# Fitting a nanobody to a GntR family regulator

How can one binder suit a surface where oily and polar side chains lie side by side? That is the problem at this site on a bacterial transcriptional regulator of the GntR family. Its helices and loops mix leucines and isoleucines with glutamines and a few charged residues. Covering hydrocarbon is generally favorable, but a polar group that loses its water needs a new partner.

Target sequence: MPFYRQIVDQIAALVRTGQLRAGDQLPSYRDLAGQVLVSLITVRRAYAELQSAGLVVRKQGRGTFVADTVTTASRAALRKQGKAALRAALDQARGLGLSAQELAPIVRALLTELENEQ

Starting nanobody (VHH): QVQLQESGGGLVQAGGSLRLSCATSTHSLNRYAMAWFRQAPGKEREFVAVLQGGGDSTDYANSVKNRFTISRDNAKNTVYLQMNSLKPEDTAVYYCAAIKGIIKFTNERVYDNWGQGTQVTVSS

Folding the sequences together gives this model.
């Protein structure tokens, strides 16, 4: 996995979980490039992707910060989106003729698989 | 989830040395940024040292620079904190912490895996 992708994924996950909060400052391009031994271009690419995704904002002359639109409530918004996605998938499975009783152990097994992948 | 257990704390005279160990449950220790934090009585927990995930880059709090060394033994799945030239101000409970990823963070809020802590007491 490319370093720029690892940087993006790590920071996005921390923002999504609330471990990095709105207004928190990210390491500077130079500091992060030195930390992970990559080019400034690599870090700029990662931060640009995070900004395009609305997770961070660059404040010229001041650095890069977690975006104001990413709040402590973003976990609640993600839960709502996740619930909606799961409901749609469950509705599709019910349309195939699977009962809620049959689906329960399948969902439980899938959750176990996701935990093991981490 | 990585389970962490600190050991090696104790009572030591000022100027002495002590080595803390943090045993981990993971076989992929090199995928984690590993850090030490400490909490003195009546104070907030503070950053001590951090080691990069997948690399050898380190950072230290100014108060411990050139006295403390963080290291890792991937074969033993263990992280160490070598503490030299200890001072009474180093008296605290020391916590090992981990976060998956390559970035070093000094903000304790980032870390989601914590040990129970080990007491270090430095007498004058």
């Amino acid at each position: 996995m490319p370093f720029y992708r690892q940087i993006v994924d790590q920071i996005a996950a921390l923002v999504r979980t609330g471990q990095l909060r709105a207004g928190d400052q990210l390491p500077s391009y130079r500091d992060l490039a030195g930390q992970v031994l990559v080019s400034l271009i690599t870090v700029r690419r990662a931060y640009a992707e995070l900004q395009s995704a609305g997770l961070v904002v660059r404040k010229q002359g001041r650095g890069t910060f977690v975006a104001d639109t990413v709040t402590t409530a973003s976990r609640a918004a993600l839960r709502k989106q996740g619930k909606a996605a799961l409901r749609a998938a469950l509705d599709q499975a019910r349309g195939l003729g699977l009962s809620a009783q049959e689906l329960a152990p399948i969902v439980r097994a899938l959750l176990t698989e996701l935990e093991n992948e981490q | 989830q990585v389970q962490l257990q600190e050991s090696g704390g104790g009572l030591v005279q000022a100027g002495g040395s002590l080595r803390l160990s943090c045993a981990t449950s993971t076989h992929s220790l090199n995928r984690y940024a590993m850090a030490w934090f400490r909490q003195a009585p009546g104070k907030e927990r503070e950053f001590v040292a951090v080691l990069q995930g997948g690399g050898d880059s380190t950072d230290y709090a100014n108060s411990v620079k050139n006295r403390f060394t963080i290291s890792r033994d991937n074969a033993k799945n263990t992280v160490y904190l070598q503490m030299n030239s200890l001072k009474p101000e180093d008296t605290a409970v020391y916590y090992c912490a981990a976060i998956k990823g390559i970035i070093k963070f000094t903000n304790e809020r980032v870390y989601d895996n914590w040990g129970q802590g080990t007491q270090v007491t430095v007498s004058s």

Residues are numbered sequentially along each chain, without an antibody numbering scheme. Every structure and every shift in binding here comes from computation, with nothing measured.

At the start, the nanobody meets the target mostly through its third binding loop, CDR3, with a contact from CDR2 as well. Each candidate makes an edit to the reference, meaning the best design so far.

## I99L

What happens when the binder's Ile99, in CDR3, becomes its isomer leucine?

Prediction: Computed binding goes up, and this candidate becomes the reference. Both side chains rest against target Leu14, while the binder's Val110 trades its contact with Leu14 for one with target Gln19. Leucine branches farther from the backbone than isoleucine and may let the loop settle more comfortably, though the contacts show no clear cause.

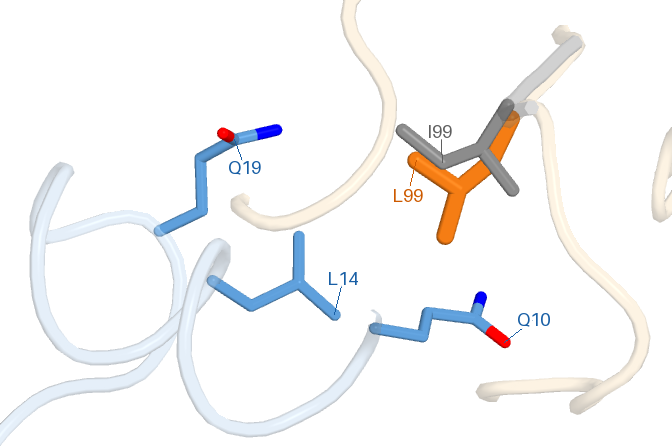
I99L, with the old side chain in gray, the new one in orange, and target Gln10, Leu14 and Gln19 in blue. In every panel, a dashed line is a polar contact in that particular model; some don't hold up in repeat predictions, and the text doesn't count them.

## K104P

How does the binder respond to proline in place of Lys104 in CDR3?

Prediction: Predicted binding is essentially unchanged, so lysine stays. Proline still lies against target Gln35 but, having no backbone NH, loses the hydrogen bond that lysine's backbone makes to it. In the binder's CDR2, Gln52 moves its hydrogen bond from the backbone of target Gln35 to that of Val36, and Ser57 bonds to the Gln35 backbone. This rearrangement may offset the loss.

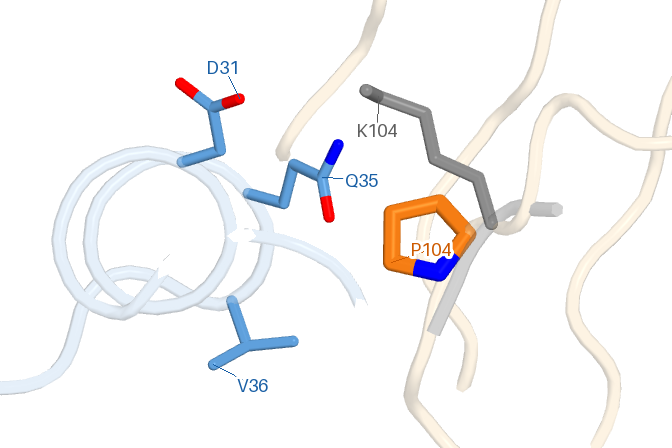
K104P beside target Asp31, Gln35 and Val36.

## I102Y

What follows from exchanging the binder's Ile102, in CDR3, for tyrosine?

Prediction: The candidate is predicted to bind worse and is set aside. Isoleucine sits against target Gln6 and Val36, with its backbone hydrogen-bonded to Gln10. Tyrosine keeps the Gln6 and Gln10 contacts, reaches target Phe3 and adds a hydrogen bond to Gln6, but leaves Val36. Contacts also shift at the binder's Phe105 and Val110. The new interactions apparently fail to repay the altered fit.

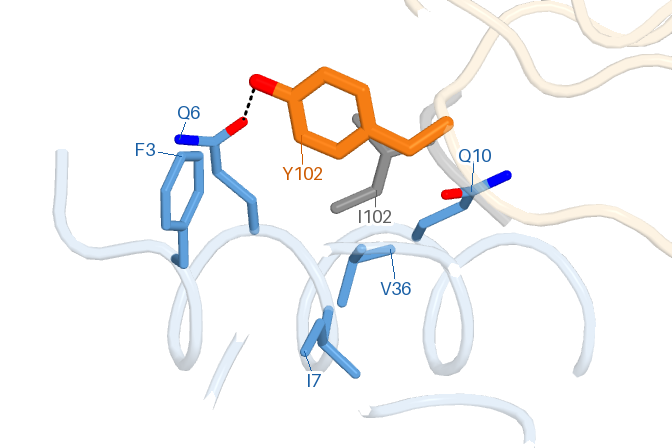
I102Y among target Phe3, Gln6, Ile7, Gln10 and Val36.

## S57R

What does a long, charged arginine do in place of the binder's Ser57 in CDR2?

Prediction: Computed binding holds about level, and the reference keeps serine. Both residues touch target Gln35, and arginine also lies against Gly34 and hydrogen-bonds to its backbone. The cost of ordering a flexible side chain and removing its water may cancel that gain.

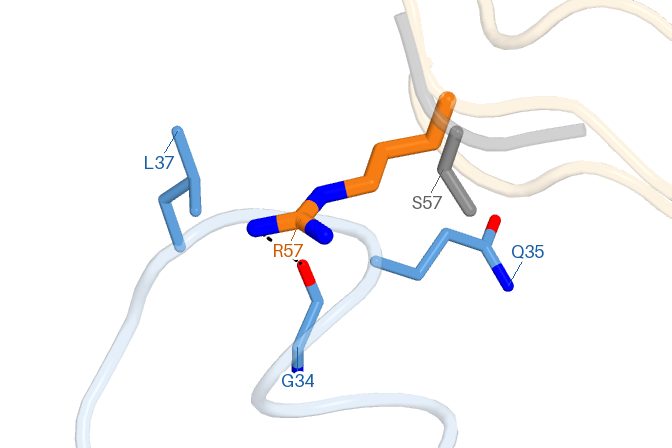
S57R near target Gly34, Gln35 and Leu37.

## I102F

How does phenylalanine compare with the binder's Ile102?

Prediction: It scores about even with the reference, so isoleucine remains. The ring keeps the contacts with target Gln6 and Val36 and adds Ile7, while the backbone hydrogen bond to target Gln10 disappears. An aromatic ring can evidently fit here, which suggests that tyrosine's penalty comes from its hydroxyl or the placement that group encourages.

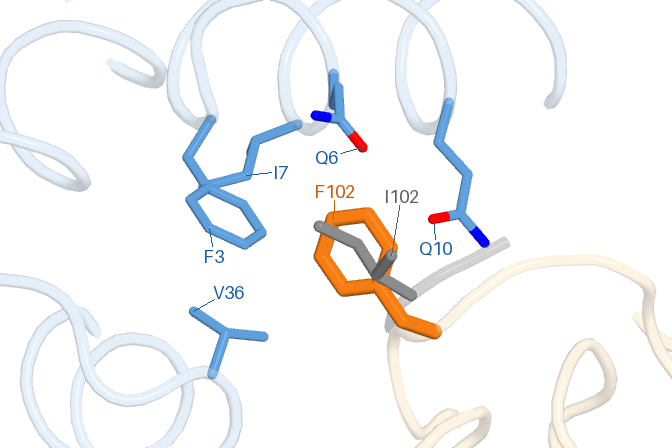
I102F with target Phe3, Gln6, Ile7, Gln10 and Val36.

## N107D

What is the effect of turning the binder's Asn107, in CDR3, into aspartate?

Prediction: Predicted binding is weaker, and the edit is dropped. Asparagine only grazes target Asp24, and aspartate has no lasting contact with the target. Since the two side chains are nearly the same shape, repulsion between the new negative charge and Asp24 is a plausible cause.

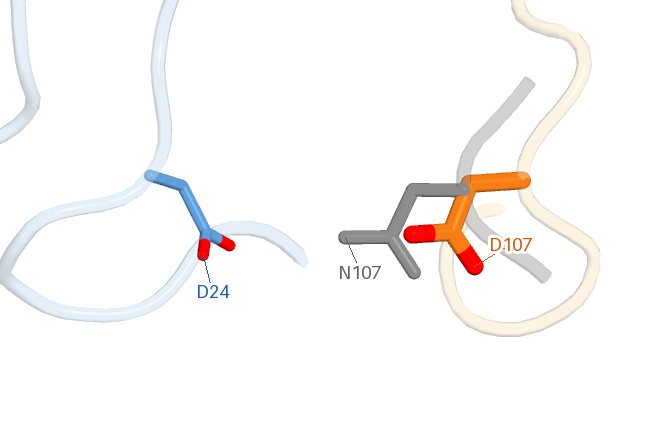
N107D and target Asp24.

## F105K

What if lysine replaces the binder's Phe105 in CDR3?

Prediction: Computed binding goes down sharply, so phenylalanine is retained. Its ring nestles against target Leu14 and Leu20, whereas the lysine candidate cannot be placed on the target with confidence. There are thus no new contacts to interpret, but two leucines offer a charged amine nothing in return for its lost water, and removing the ring probably costs an important hydrophobic anchor.

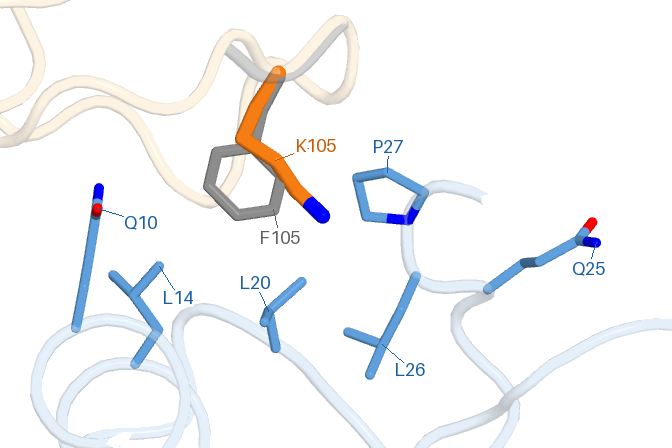
F105K laid onto the reference pose, with target residues including Leu14, Leu20 and Pro27.

## K100Y

How does the design fare with tyrosine at the binder's Lys100 in CDR3?

Prediction: There is no appreciable change in predicted binding, and the reference stands. Either residue merely brushes target Gln10. The binder's Val110 shifts from target Gln19 to Leu14, but the new ring itself seems to find little surface to cover.

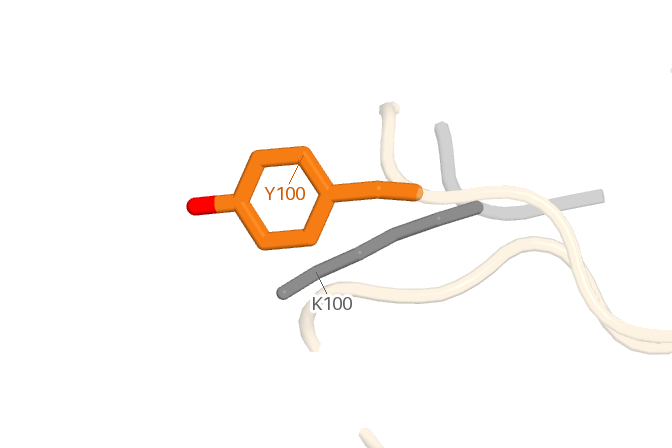
K100Y, with no target residue close enough to be drawn.

## N113T

What comes of replacing the binder's Asn113, at the end of CDR3, with threonine?

Prediction: The candidate is predicted to bind about as well as the reference and is not adopted. Neither residue holds a contact with the target, which probably explains the indifference. The binder's Val110 stops pressing against target Gln19, at no evident cost.

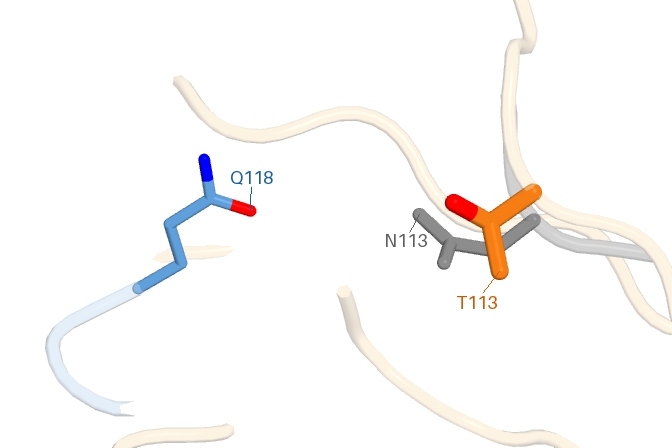
N113T shown with target Gln118.

## D112Y

What happens when the binder's Asp112, in CDR3, becomes tyrosine?

Prediction: Predicted binding is reduced, and aspartate stays. It makes only glancing contact with target Gln19, while tyrosine lies more fully against that residue, so the contacts alone do not explain the decline. A small polar group may suit the glutamine better, or aspartate may help shape the loop.

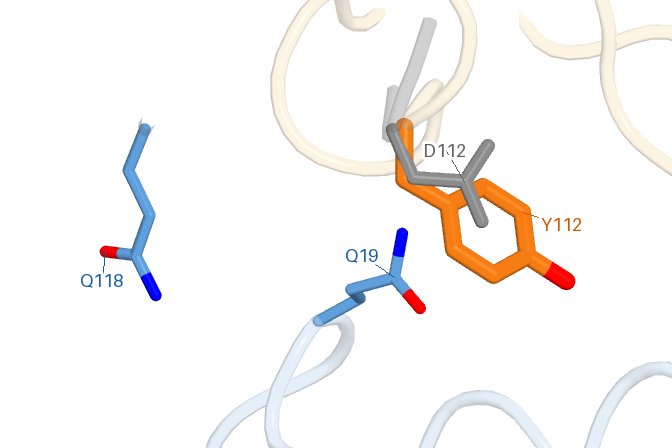
D112Y with target Gln19 and Gln118.

## K104R

Does it matter if the binder's Lys104 becomes arginine, another positive residue?

Prediction: Predicted binding is stronger, and K104R joins I99L in the reference. Arginine preserves both the packing and the backbone hydrogen bond with target Gln35, and it adds a salt bridge to target Asp31. Its longer reach and broad guanidinium group probably allow a charge pairing that lysine misses.

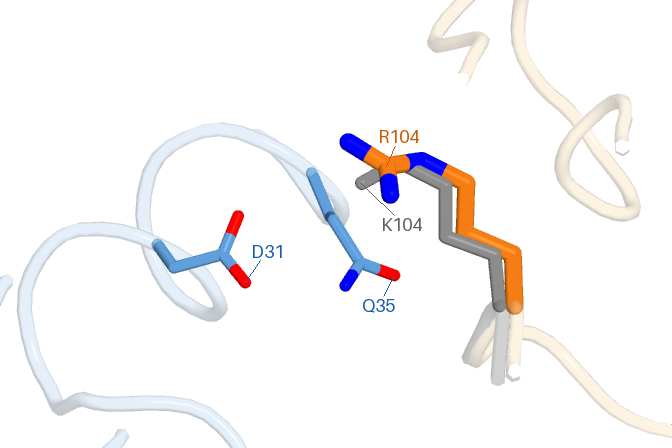
K104R beside target Asp31 and Gln35.

## N107L

What does leucine do in place of the binder's Asn107?

Prediction: This candidate scores above the reference and replaces it, carrying I99L+K104R+N107L. Where asparagine skims only target Asp24, leucine lightly touches Gln19 and Leu20 as well. These contacts are too faint for a firm explanation. Taken with the aspartate result, they suggest that the position favors an uncharged side chain able to extend the nonpolar surface toward Leu20.

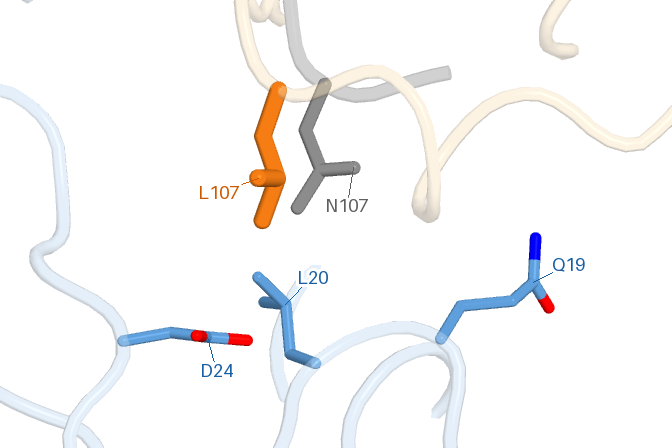
N107L near target Gln19, Leu20 and Asp24.

## R109G

What results from changing the binder's Arg109, in CDR3, to glycine?

Prediction: Computed binding goes down, so arginine is kept. It forms a salt bridge with target Asp24, hydrogen-bonds to the backbone of Gln19 and lies along target Arg21 despite their like charges. Glycine retains only a faint touch on Gln19. The lost interactions, perhaps with added loop flexibility, appear to outweigh any relief from repulsion.

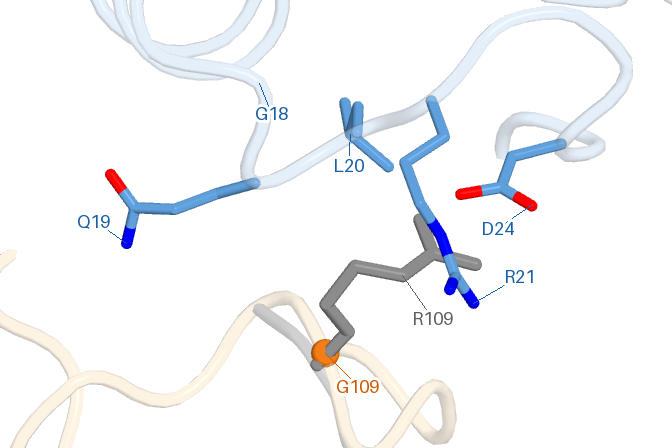
R109G among target Gly18, Gln19, Leu20, Arg21 and Asp24.

## F105Y

How does adding a hydroxyl to the binder's Phe105, making it tyrosine, affect the design?

Prediction: The candidate is predicted to bind worse, and the reference is retained. Phenylalanine contacts both target Leu14 and Leu20, but tyrosine keeps only Leu14. The hydroxyl may be awkward to bury or may push the ring aside. Along with the larger loss for lysine, this points to a patch that prefers pure hydrocarbon.

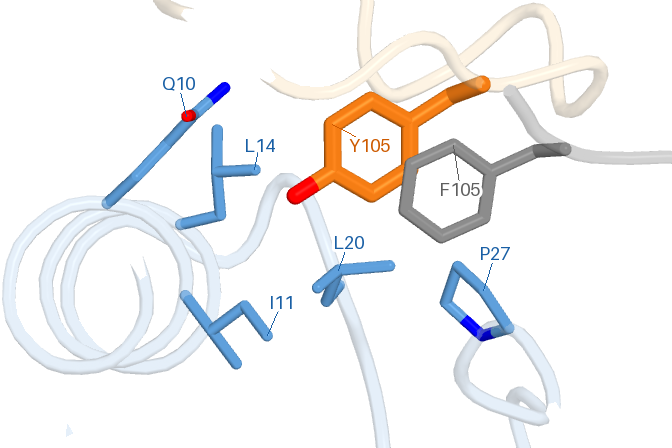
F105Y with target Gln10, Ile11, Leu14, Leu20 and Pro27.

## K100E

What if the charge of the binder's Lys100 is reversed with glutamate?

Prediction: Predicted binding stays much the same, and the edit is not carried forward. In the current reference, the backbone of Lys100 hydrogen-bonds to target Gln10, whereas glutamate leaves just a marginal contact there. Neither that bond nor the sign of the charge seems decisive.

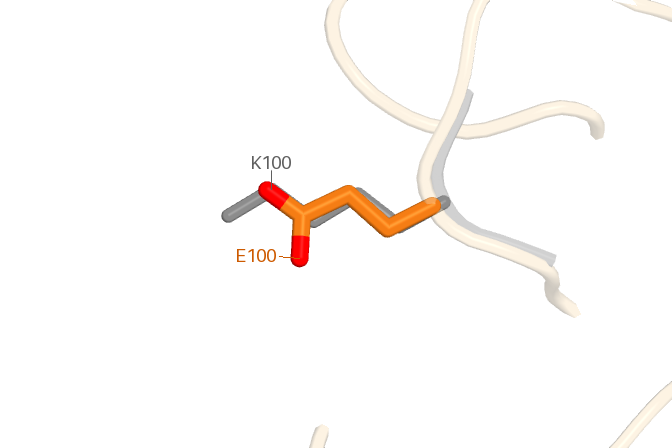
K100E, with no target residue within drawing range.

## K100F

How does a nonpolar phenylalanine perform at the binder's Lys100?

Prediction: Computed binding is about the same, leaving lysine in place. The backbone hydrogen bond to target Gln10 persists, and the ring adds no contact. With tyrosine, glutamate and phenylalanine all tolerated, this side chain probably has little part in recognition.

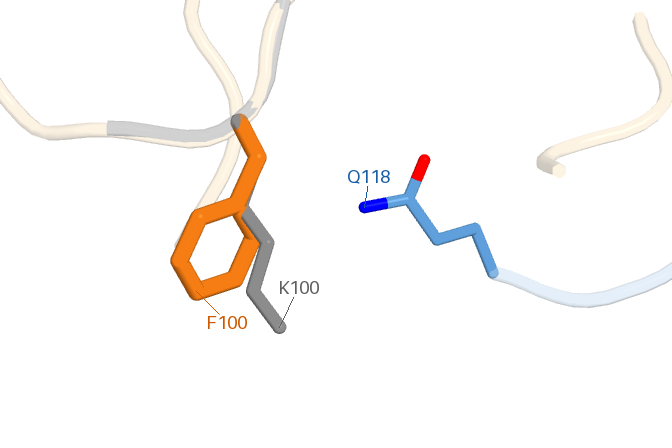
K100F, with the old binder laid onto the new pose and target Gln118 drawn.

## I103K

What follows when lysine takes the place of the binder's Ile103 in CDR3?

Prediction: Predicted binding is greatly reduced, and isoleucine stays. It fits among target Ile7, Gln10, Ile11 and Leu32, while its backbone hydrogen-bonds to Gln10. With lysine, no reliable arrangement of the complex emerges. The likely reason is that this largely hydrophobic surface cannot accommodate a buried charge.

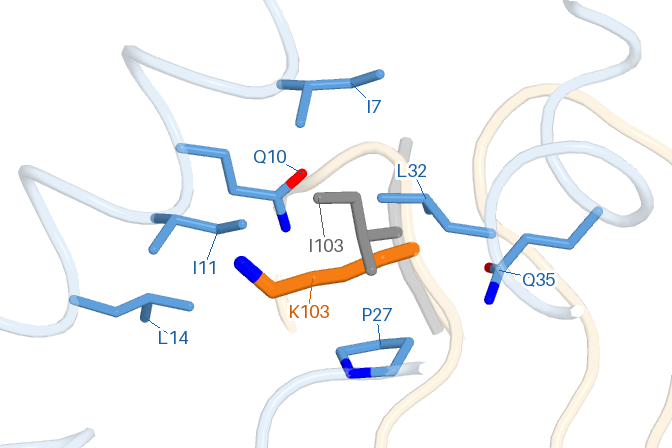
I103K laid onto the reference pose, with target residues including Ile7, Gln10, Ile11 and Leu32.

## S28T

What is the effect of threonine at the binder's Ser28 in CDR1?

Prediction: The candidate scores roughly level with the reference, which is kept. Neither residue engages the target in a sustained way, so the extra methyl group presumably has nothing to act on.

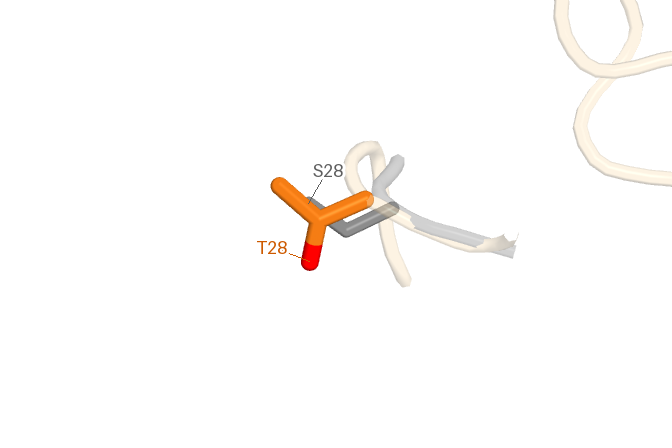
S28T, with no target residue near enough to be shown.

## The final design: I99L+K104R+N107L

The best design overall has this sequence: QVQLQESGGGLVQAGGSLRLSCATSTHSLNRYAMAWFRQAPGKEREFVAVLQGGGDSTDYANSVKNRFTISRDNAKNTVYLQMNSLKPEDTAVYYCAALKGIIRFTLERVYDNWGQGTQVTVSS

With these three CDR3 edits, it is predicted to bind far better than the starting nanobody. Confidence in its modelled interface is moderate, so individual contacts deserve some caution.

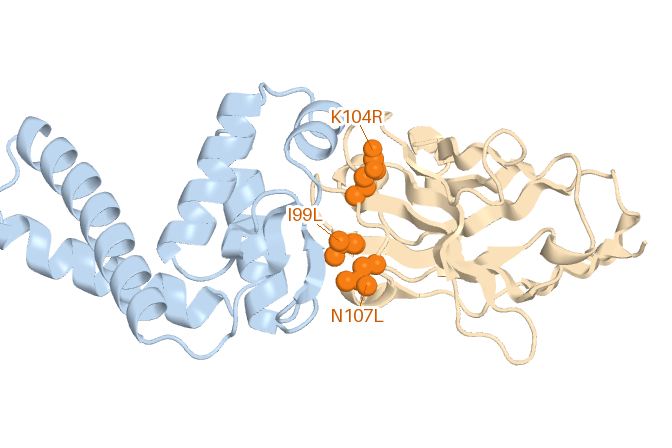
The whole final complex, with the target in pale blue, the binder in pale orange and the side chains from I99L+K104R+N107L as orange spheres.

## What this target wants from a binder

The predictions favor a hydrophobic center supplied by CDR3. The binder's Ile103 covers target Ile7, Ile11 and Leu32, and its Phe105 covers target Leu14 and Leu20. Binder position 102 accepts isoleucine or phenylalanine against target Gln6 and Val36. Leucine is preferred at binder positions 99 and 107, although neither is a prominent contact in the final model.

Around that center, the predictions favor arginines that reach the target's acids: binder Arg104 pairs with Asp31, and binder Arg109 with Asp24. The binder's backbone hydrogen-bonds to target Gln10, Gln19 and Gln35, and its Asp112 also bonds to Gln19 in the final model.

The edits most strongly disfavored put lysine at binder position 103 or 105. The predictions also argue against tyrosine at 102, 105 or 112, aspartate at 107 and glycine at 109, while the edits tried at 28, 57, 100 and 113 make little difference. Extra contact alone does not reliably improve computed binding here, and the chemical match between each side chain and its target neighbors appears to matter more.